Scientist: The target is a DUF4254 domain-containing protein from Nocardia: MRHSARATMLPDRDVLLAAFRGLPHDDHPILDAAGELALLHQLRDRIPRGEAERIDRRRAQLMRSIDRWVILAAPVPPAAADEHSETLGDLVDRLAMHSAQAFVVLAGAPESVFYDEWVRLDDLADSYQRLIDDLWAGVRSLPAYTY

The starting minibinder is: DLEKYVEGLEKAMGKFFEKNKGKLKSKEGRIIAMMASFLFYFVRKVDEKDEELLKRLEKILEILLKFLEESKIDSKELKEKAKKGLKKIKKIRQ

Predicted starting complex, target first:
């Protein structure tokens, strides 16, 4: 019996970016983790040093949950697949950080900084999209977890 | 507090729209979508009693929608989200 494709598919870049902003989305473990990662990055800059460790532990936990989920959900890569340089959890965490930075700069940075941050976020989101397309096509694989 | 972020977005969107009048490439379309997602977040977060910010968000939504209608890039979903946000703001302001 076929299950919902949404539960087993990797979210595309636009859905992921919307999740970082807290916009509504269908239930998906990666989107749930992404939303929390973005909030944690925004919070991390505003809290005492001792509490940053708690935030970083939660971030690591979320990144591991992404990596665990993708092993279970993504196609098993063939032996010839090219191994990607970082885990999916690492990439999503970097996207969350840049999404938080793109938001933070709105409150007082020069206009050129806005555009630079948004171009960087777009470039990284494009890299994410290419990776998930390649994972689905079987031409790329993810590195082994070490968390 | 939210007002500073909305002012920043308004300035950035205004400059971007002016610079990219006419023909948009796919990258510019993706950046517009990201700016719009921040706008939609502010629409969700604005205090319904904050009349000045509601008025400003309404204006920004109208500017975005006009720009999307004049653009050649396929933006049907983004237009619908902008229209929905605009209706919400106008209903609150009644």
């Amino acid at each position: 019996m076929r299950h919902s494709a949404r539960a087993t598919m990797l979210p595309d870049r636009d859905v992921l970016l919307a999740a970082f902003r807290g916009l509504p989305h269908d239930d998906h473990p990666i989107l749930d983790a992404a939303g929390e990662l973005a909030l944690l990055h925004q919070l991390r800059d505003r809290i005492p040093r001792g509490e940053a460790e708690r935030i970083d532990r939660r971030r690591a936990q979320l990144m591991r949950s992404i990596d665990r989920w993708v092993i279970l959900a993504a196609p098993v890569p063939p032996a010839a697949a090219d191994e990607h340089s970082e885990t999916l959890g690492d990439l999503v965490d970097r996207l969350a950080m840049h999404s938080a930075q793109a938001f933070v700069v709105l409150a007082g940075a020069p206009e050129s900084v806005f555009y630079d941050e948004w171009v960087r976020l777009d470039d990284l989101a494009d890299s994410y999209q290419r990776l998930i397309d390649d994972l689905w096509a079987g031409v790329r694989s993810l590195p082994a977890y070490t968390y | 507090d939210l007002e500073k972020y909305v002012e920043g977005l308004e300035k950035a969107m205004g400059k971007f729209f002016e610079k990219n009048k006419g023909k948009l490439k796919s990258k510019e379309g993706r950046i517009i979508a990201m700016m719009a997602s921040f706008l939609f977040y502010f629409v969700r977060k604005v205090d319904e009693k904050d009349e000045e910010l509601l008025k400003r968000l309404e204006k920004i939504l109208e500017i975005l929608l006009k720009f999307l209608e004049e653009s050649k890039i396929d933006s049907k979903e983004l237009k619908e989200k902008a229209k929905k946000g605009l209706k919400k703001i106008k209903k609150i302001r009644q």

Where do they meet?

Colleague: Binder helices 1 and 2 cover a mostly helical site. The target offers hydrophobic residues such as L17, F103, L106 and W118, and charged ones such as D14, R21, D122 and D123. Every structure and binding outcome here is computed, not measured.

Scientist: Each step mutates the parent sequence, the best binder so far. What does R56->V do?

Colleague: Predicted binding is greatly reduced. R56, in binder helix 3, has no lasting target contact, and the variant cannot be placed with confidence. The contacts don't explain why.

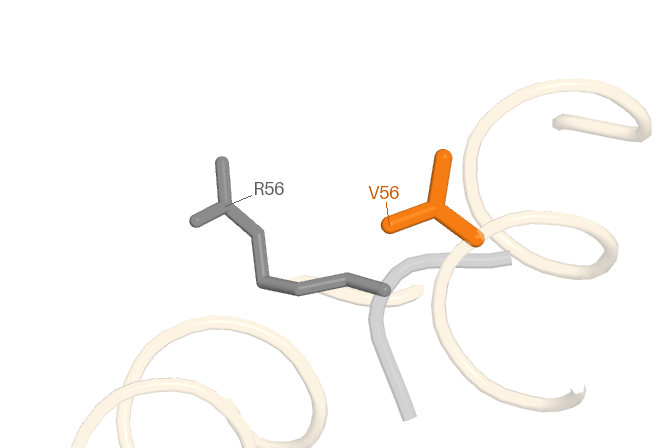
R56->V overlaid on the earlier pose, with the old side chain gray and the new orange; target residues, blue elsewhere, are too distant to appear. In every panel, a dashed line is a polar contact in that particular model; the description keeps to bonds found in a majority of the models.

Scientist: And R30->Y, in helix 2?

Colleague: Computed binding goes down sharply. Tyrosine still touches the target's R13 and D122, but loses arginine's salt bridge to D122. That pairing probably outweighs the repulsion from R13.

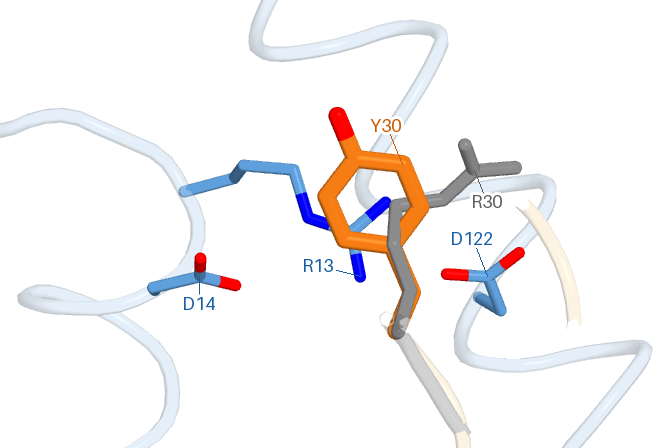
R30->Y with target R13, D14 and D122.

Scientist: What about K27->E, in the same helix?

Colleague: The predicted effect is strongly negative. A salt bridge to target D123 gives way to a negative charge beside target D122, which likely repels it.

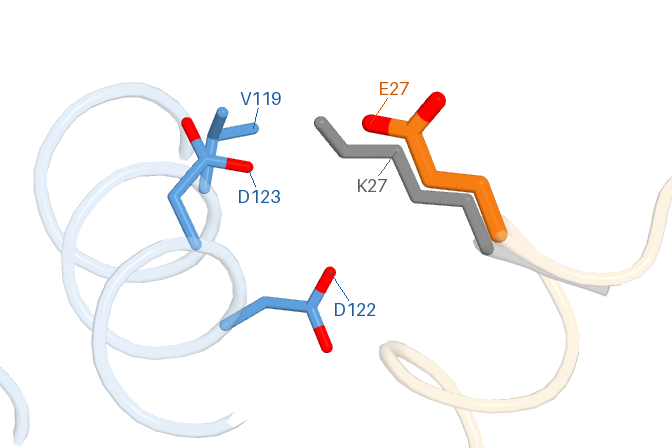
K27->E with target V119, D122 and D123.

Scientist: How does F42->V fare, farther along helix 2?

Colleague: It is expected to hurt badly. Phenylalanine rests against target F103 and L106, whereas valine meets target L23 in a different pose. The ring may hold the binder in position.

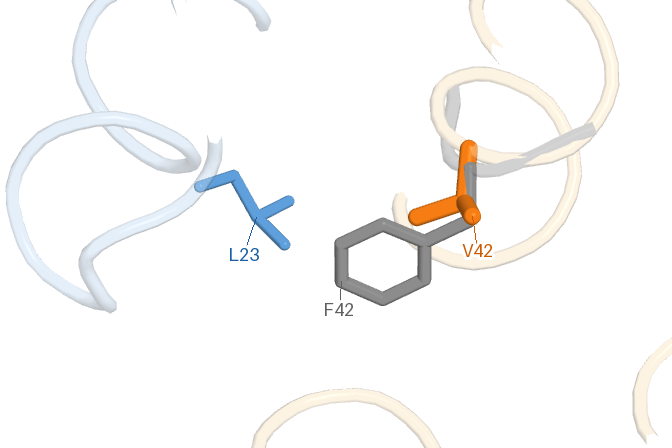
F42->V with target L23, the old binder overlaid on the new pose.

Scientist: And S37->A, mid-helix?

Colleague: Predicted binding is unchanged. Serine only grazes target R21 and L23, and alanine grazes L23, so the hydroxyl seems dispensable.

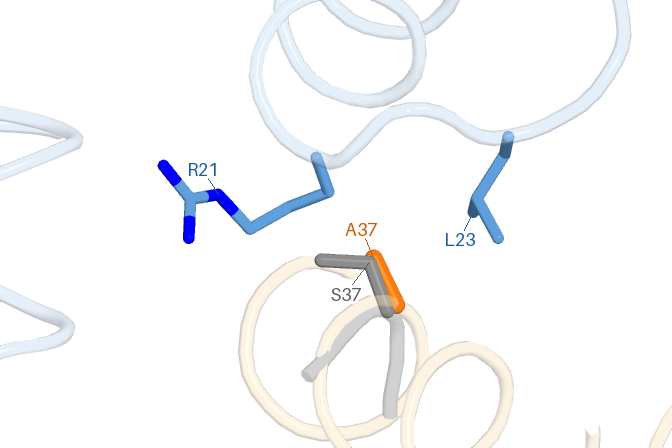
S37->A with target R21 and L23.

Scientist: What happens with G8->N, in helix 1?

Colleague: Computed binding goes up. Glycine hardly reaches target L106 and F114. Asparagine lies against both and hydrogen-bonds to the L106 backbone, plausibly anchoring the helix. Binder A12 also gains a backbone hydrogen bond to target Y115. N8 joins the parent sequence.

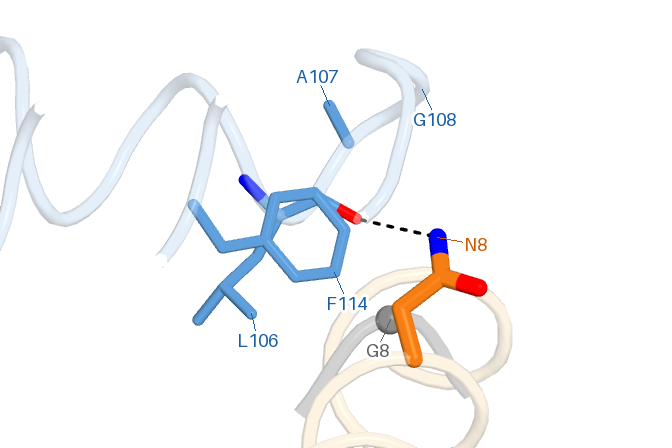
G8->N with target L106, A107, G108 and F114.

Scientist: What about F38->L, in helix 2?

Colleague: It is predicted to impair binding severely. Leucine keeps target F103, L106 and W118 but loses R21 and A102. Hydrophobicity alone apparently cannot replace the ring's reach.

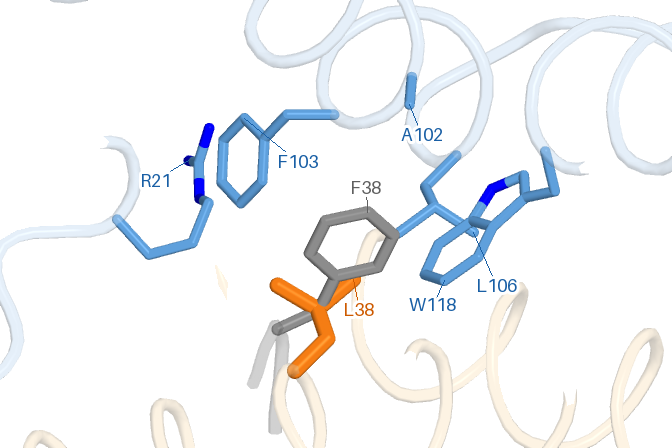
F38->L with target R21, A102, F103, L106 and W118.

Scientist: And K11->E in helix 1, together with F42->Y?

Colleague: Predicted binding is much reduced. Position 11 loses a faint contact with target E111, and the pose shifts, with tyrosine meeting target L23 instead of F103 and L106. Its hydroxyl may suit that hydrophobic patch poorly, but neither mutation is tested alone.

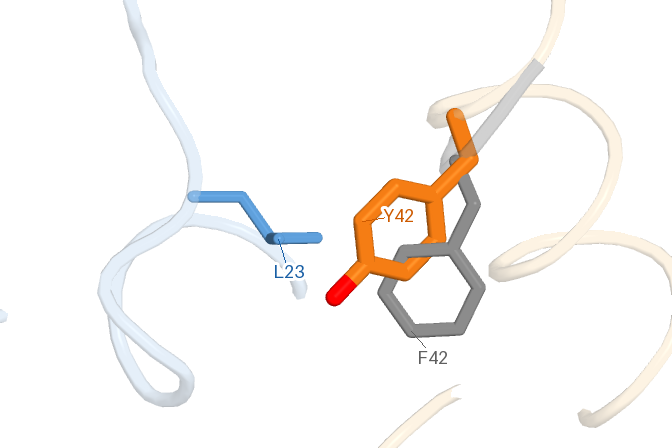
F42->Y with target L23, the old binder overlaid on the new pose.

Scientist: What does A33->K do in helix 2?

Colleague: The predicted effect is positive. Alanine has no consistent partner, while the longer, charged lysine forms a salt bridge with target D14. K33 is carried forward.

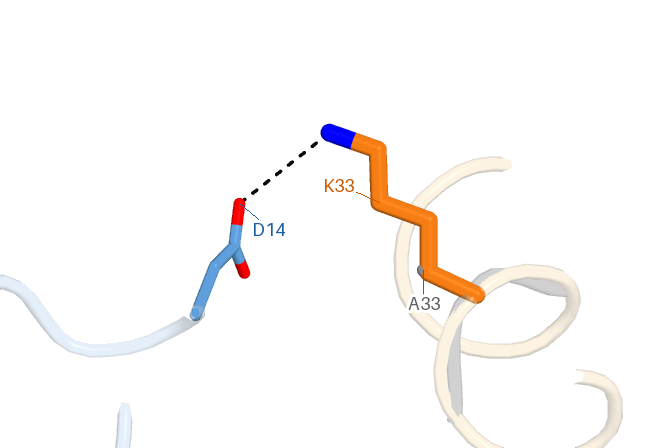
A33->K with target D14.

Scientist: How about F16->I in helix 1, with F38->E?

Colleague: Computed binding goes far down, and the pose shifts. Isoleucine keeps target Y115 and adds F114. Glutamate pairs with target R21 but gives up the ring's hydrophobic contacts. That seems the likelier cost, given F38->L, though this step cannot separate the two.

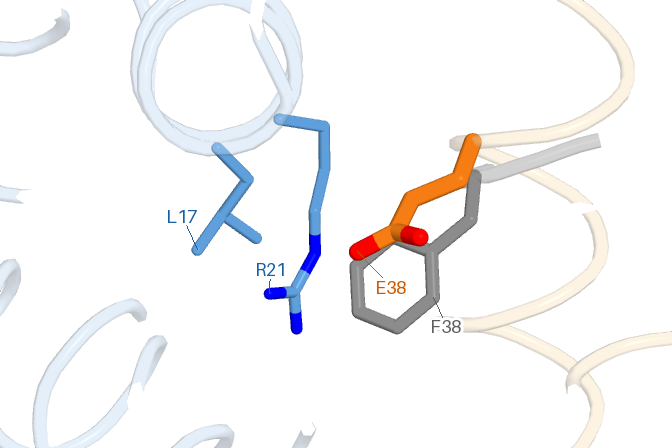
F38->E with target L17 and R21, the old binder overlaid on the new pose.

Scientist: And R44->G, in helix 2?

Colleague: It is expected to hurt considerably. Arginine leans on P24 in a target loop, and glycine loses that contact. Its flexibility may also weaken the helix.

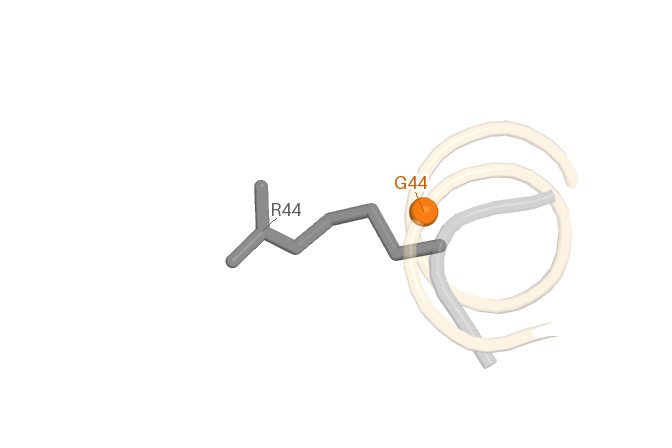
R44->G, the old binder overlaid on the new pose, with no target residue near enough to draw.

Scientist: What about K33->L?

Colleague: Predicted binding is reduced. Leucine merely brushes target D14 and cannot form the salt bridge, which suggests that lysine's charge is what counts.

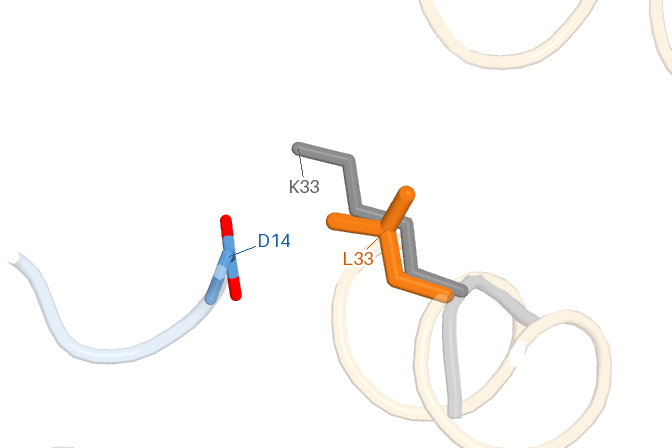
K33->L with target D14.

Scientist: And M34->I with S37->I, both in helix 2?

Colleague: The pair is predicted to improve binding. I34 keeps methionine's contacts with target W118, L121 and D122 and adds L17. Where serine made only glancing contact, I37 sits against target L17, A18 and R21. Fuller hydrophobic packing probably helps, though neither mutation can take the credit alone. Both enter the parent sequence.

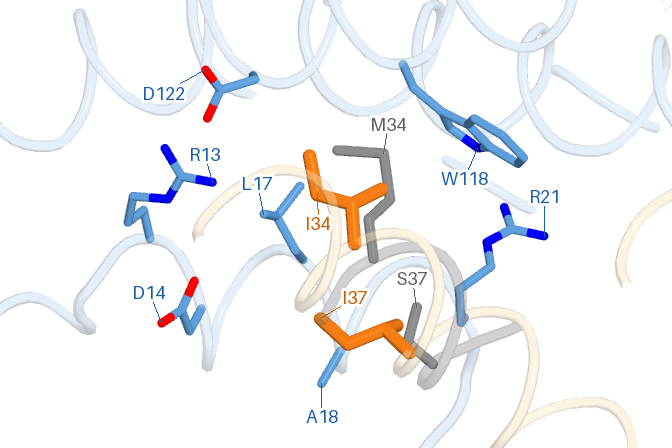
M34->I and S37->I with target R13, D14, L17, A18, R21, W118 and D122.

Scientist: What does K4->P do, early in helix 1?

Colleague: Computed binding stays about level. Both residues only skim target L106 and A107, and a helix's first turn often tolerates proline.

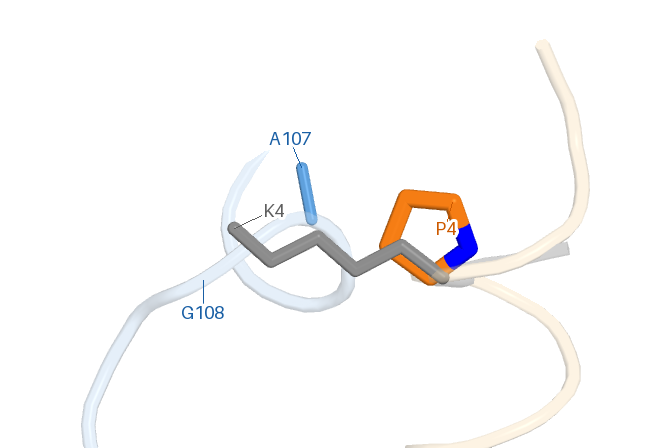
K4->P with target A107 and G108.

Scientist: And K4->P with N20->F, also in helix 1?

Colleague: The predicted effect is neutral. Proline keeps the same light contacts. Asparagine has no regular partner, and phenylalanine scarcely reaches target Y115. The parent sequence stands.

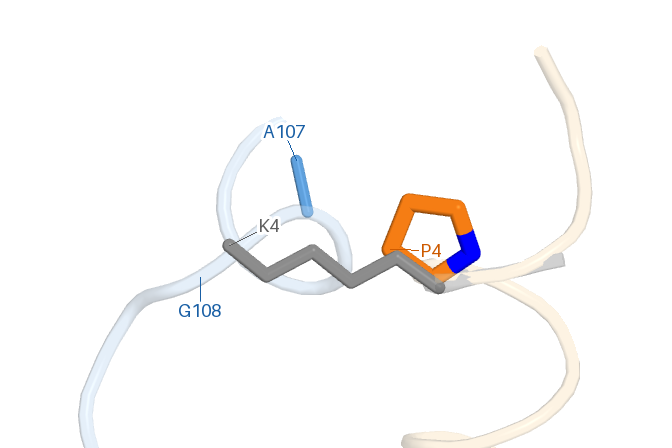
K4->P with target A107 and G108.

Scientist: How does L9->N fare in that helix?

Colleague: Predicted binding is sharply reduced. Leucine's contact with target W118 disappears, and binder Y5 loses target F103, L106 and A107. A polar residue here seems to unseat this end of the helix.

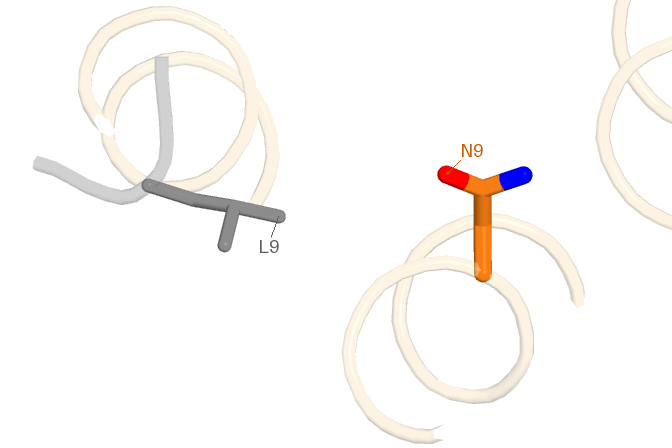
L9->N, the old binder overlaid on the new pose, with no target residue near enough to draw.

Scientist: What about K27->R?

Colleague: Predicted binding is essentially unchanged, so K27 stays. Lysine by now forms salt bridges with both target D122 and D123, and arginine does likewise. Alongside K27->E, this suggests that charge matters more than shape.

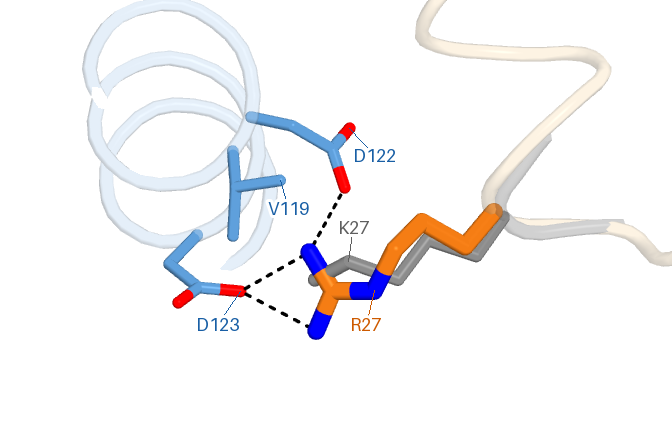
K27->R with target V119, D122 and D123.

Scientist: And F16->Y with I31->R, in helices 1 and 2?

Colleague: Together they are expected to hurt greatly. Tyrosine keeps target Y115, while position 31 trades target D122 for V119, and binder K27 loses its bridge to D122. Arginine may disturb that arrangement, but either mutation could be responsible.

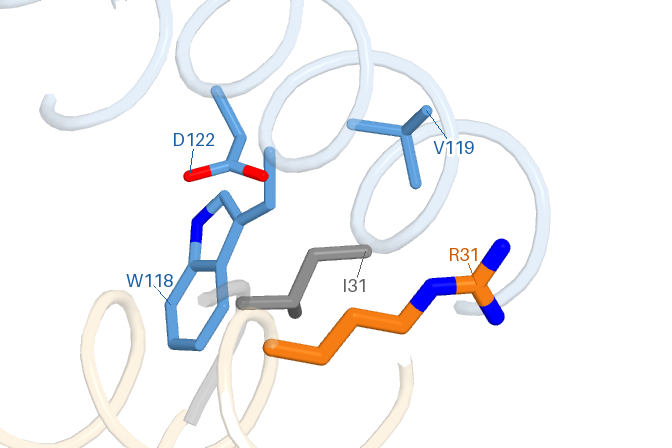
I31->R with target W118, V119 and D122.

Scientist: Which design is best overall?

Colleague: The one carrying G8->N, A33->K, M34->I and S37->I. Its predicted binding is greatly improved over the start, and its modelled interface is confident.

Its sequence is: DLEKYVENLEKAMGKFFEKNKGKLKSKEGRIIKIMAIFLFYFVRKVDEKDEELLKRLEKILEILLKFLEESKIDSKELKEKAKKGLKKIKKIRQ

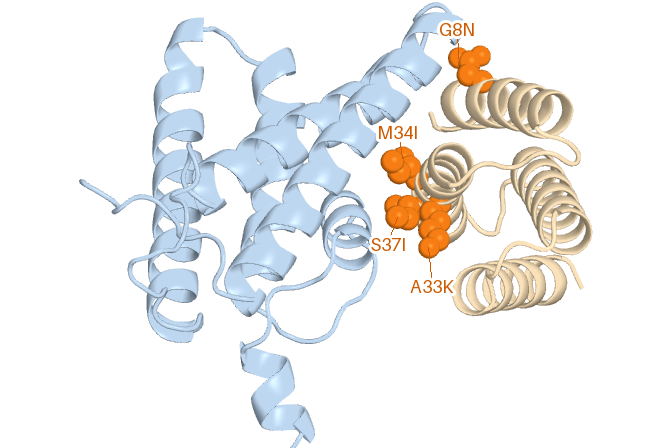
The final complex, target pale blue and binder pale orange, with side chains that differ from the start as orange spheres.

Scientist: So what does this target want from a binder?

Colleague: The predictions favor a hydrophobic center with well-placed charges around it. Binder F38 and F42 present rings to target F103 and L106, L9 covers target W118, and I34 and I37 together enclose target L17. Positive side chains at binder 27, 30 and 33 meet target D123, D122 and D14. Binder N8 and R44 hydrogen-bond to the target backbone at L106 and G22.

The predictions disfavor shrinking either ring, making position 9 polar, putting an acid at 27, removing the charge at 30 or 33, and placing glycine at 44. They also argue against valine at binder 56, even though that position lies off the interface.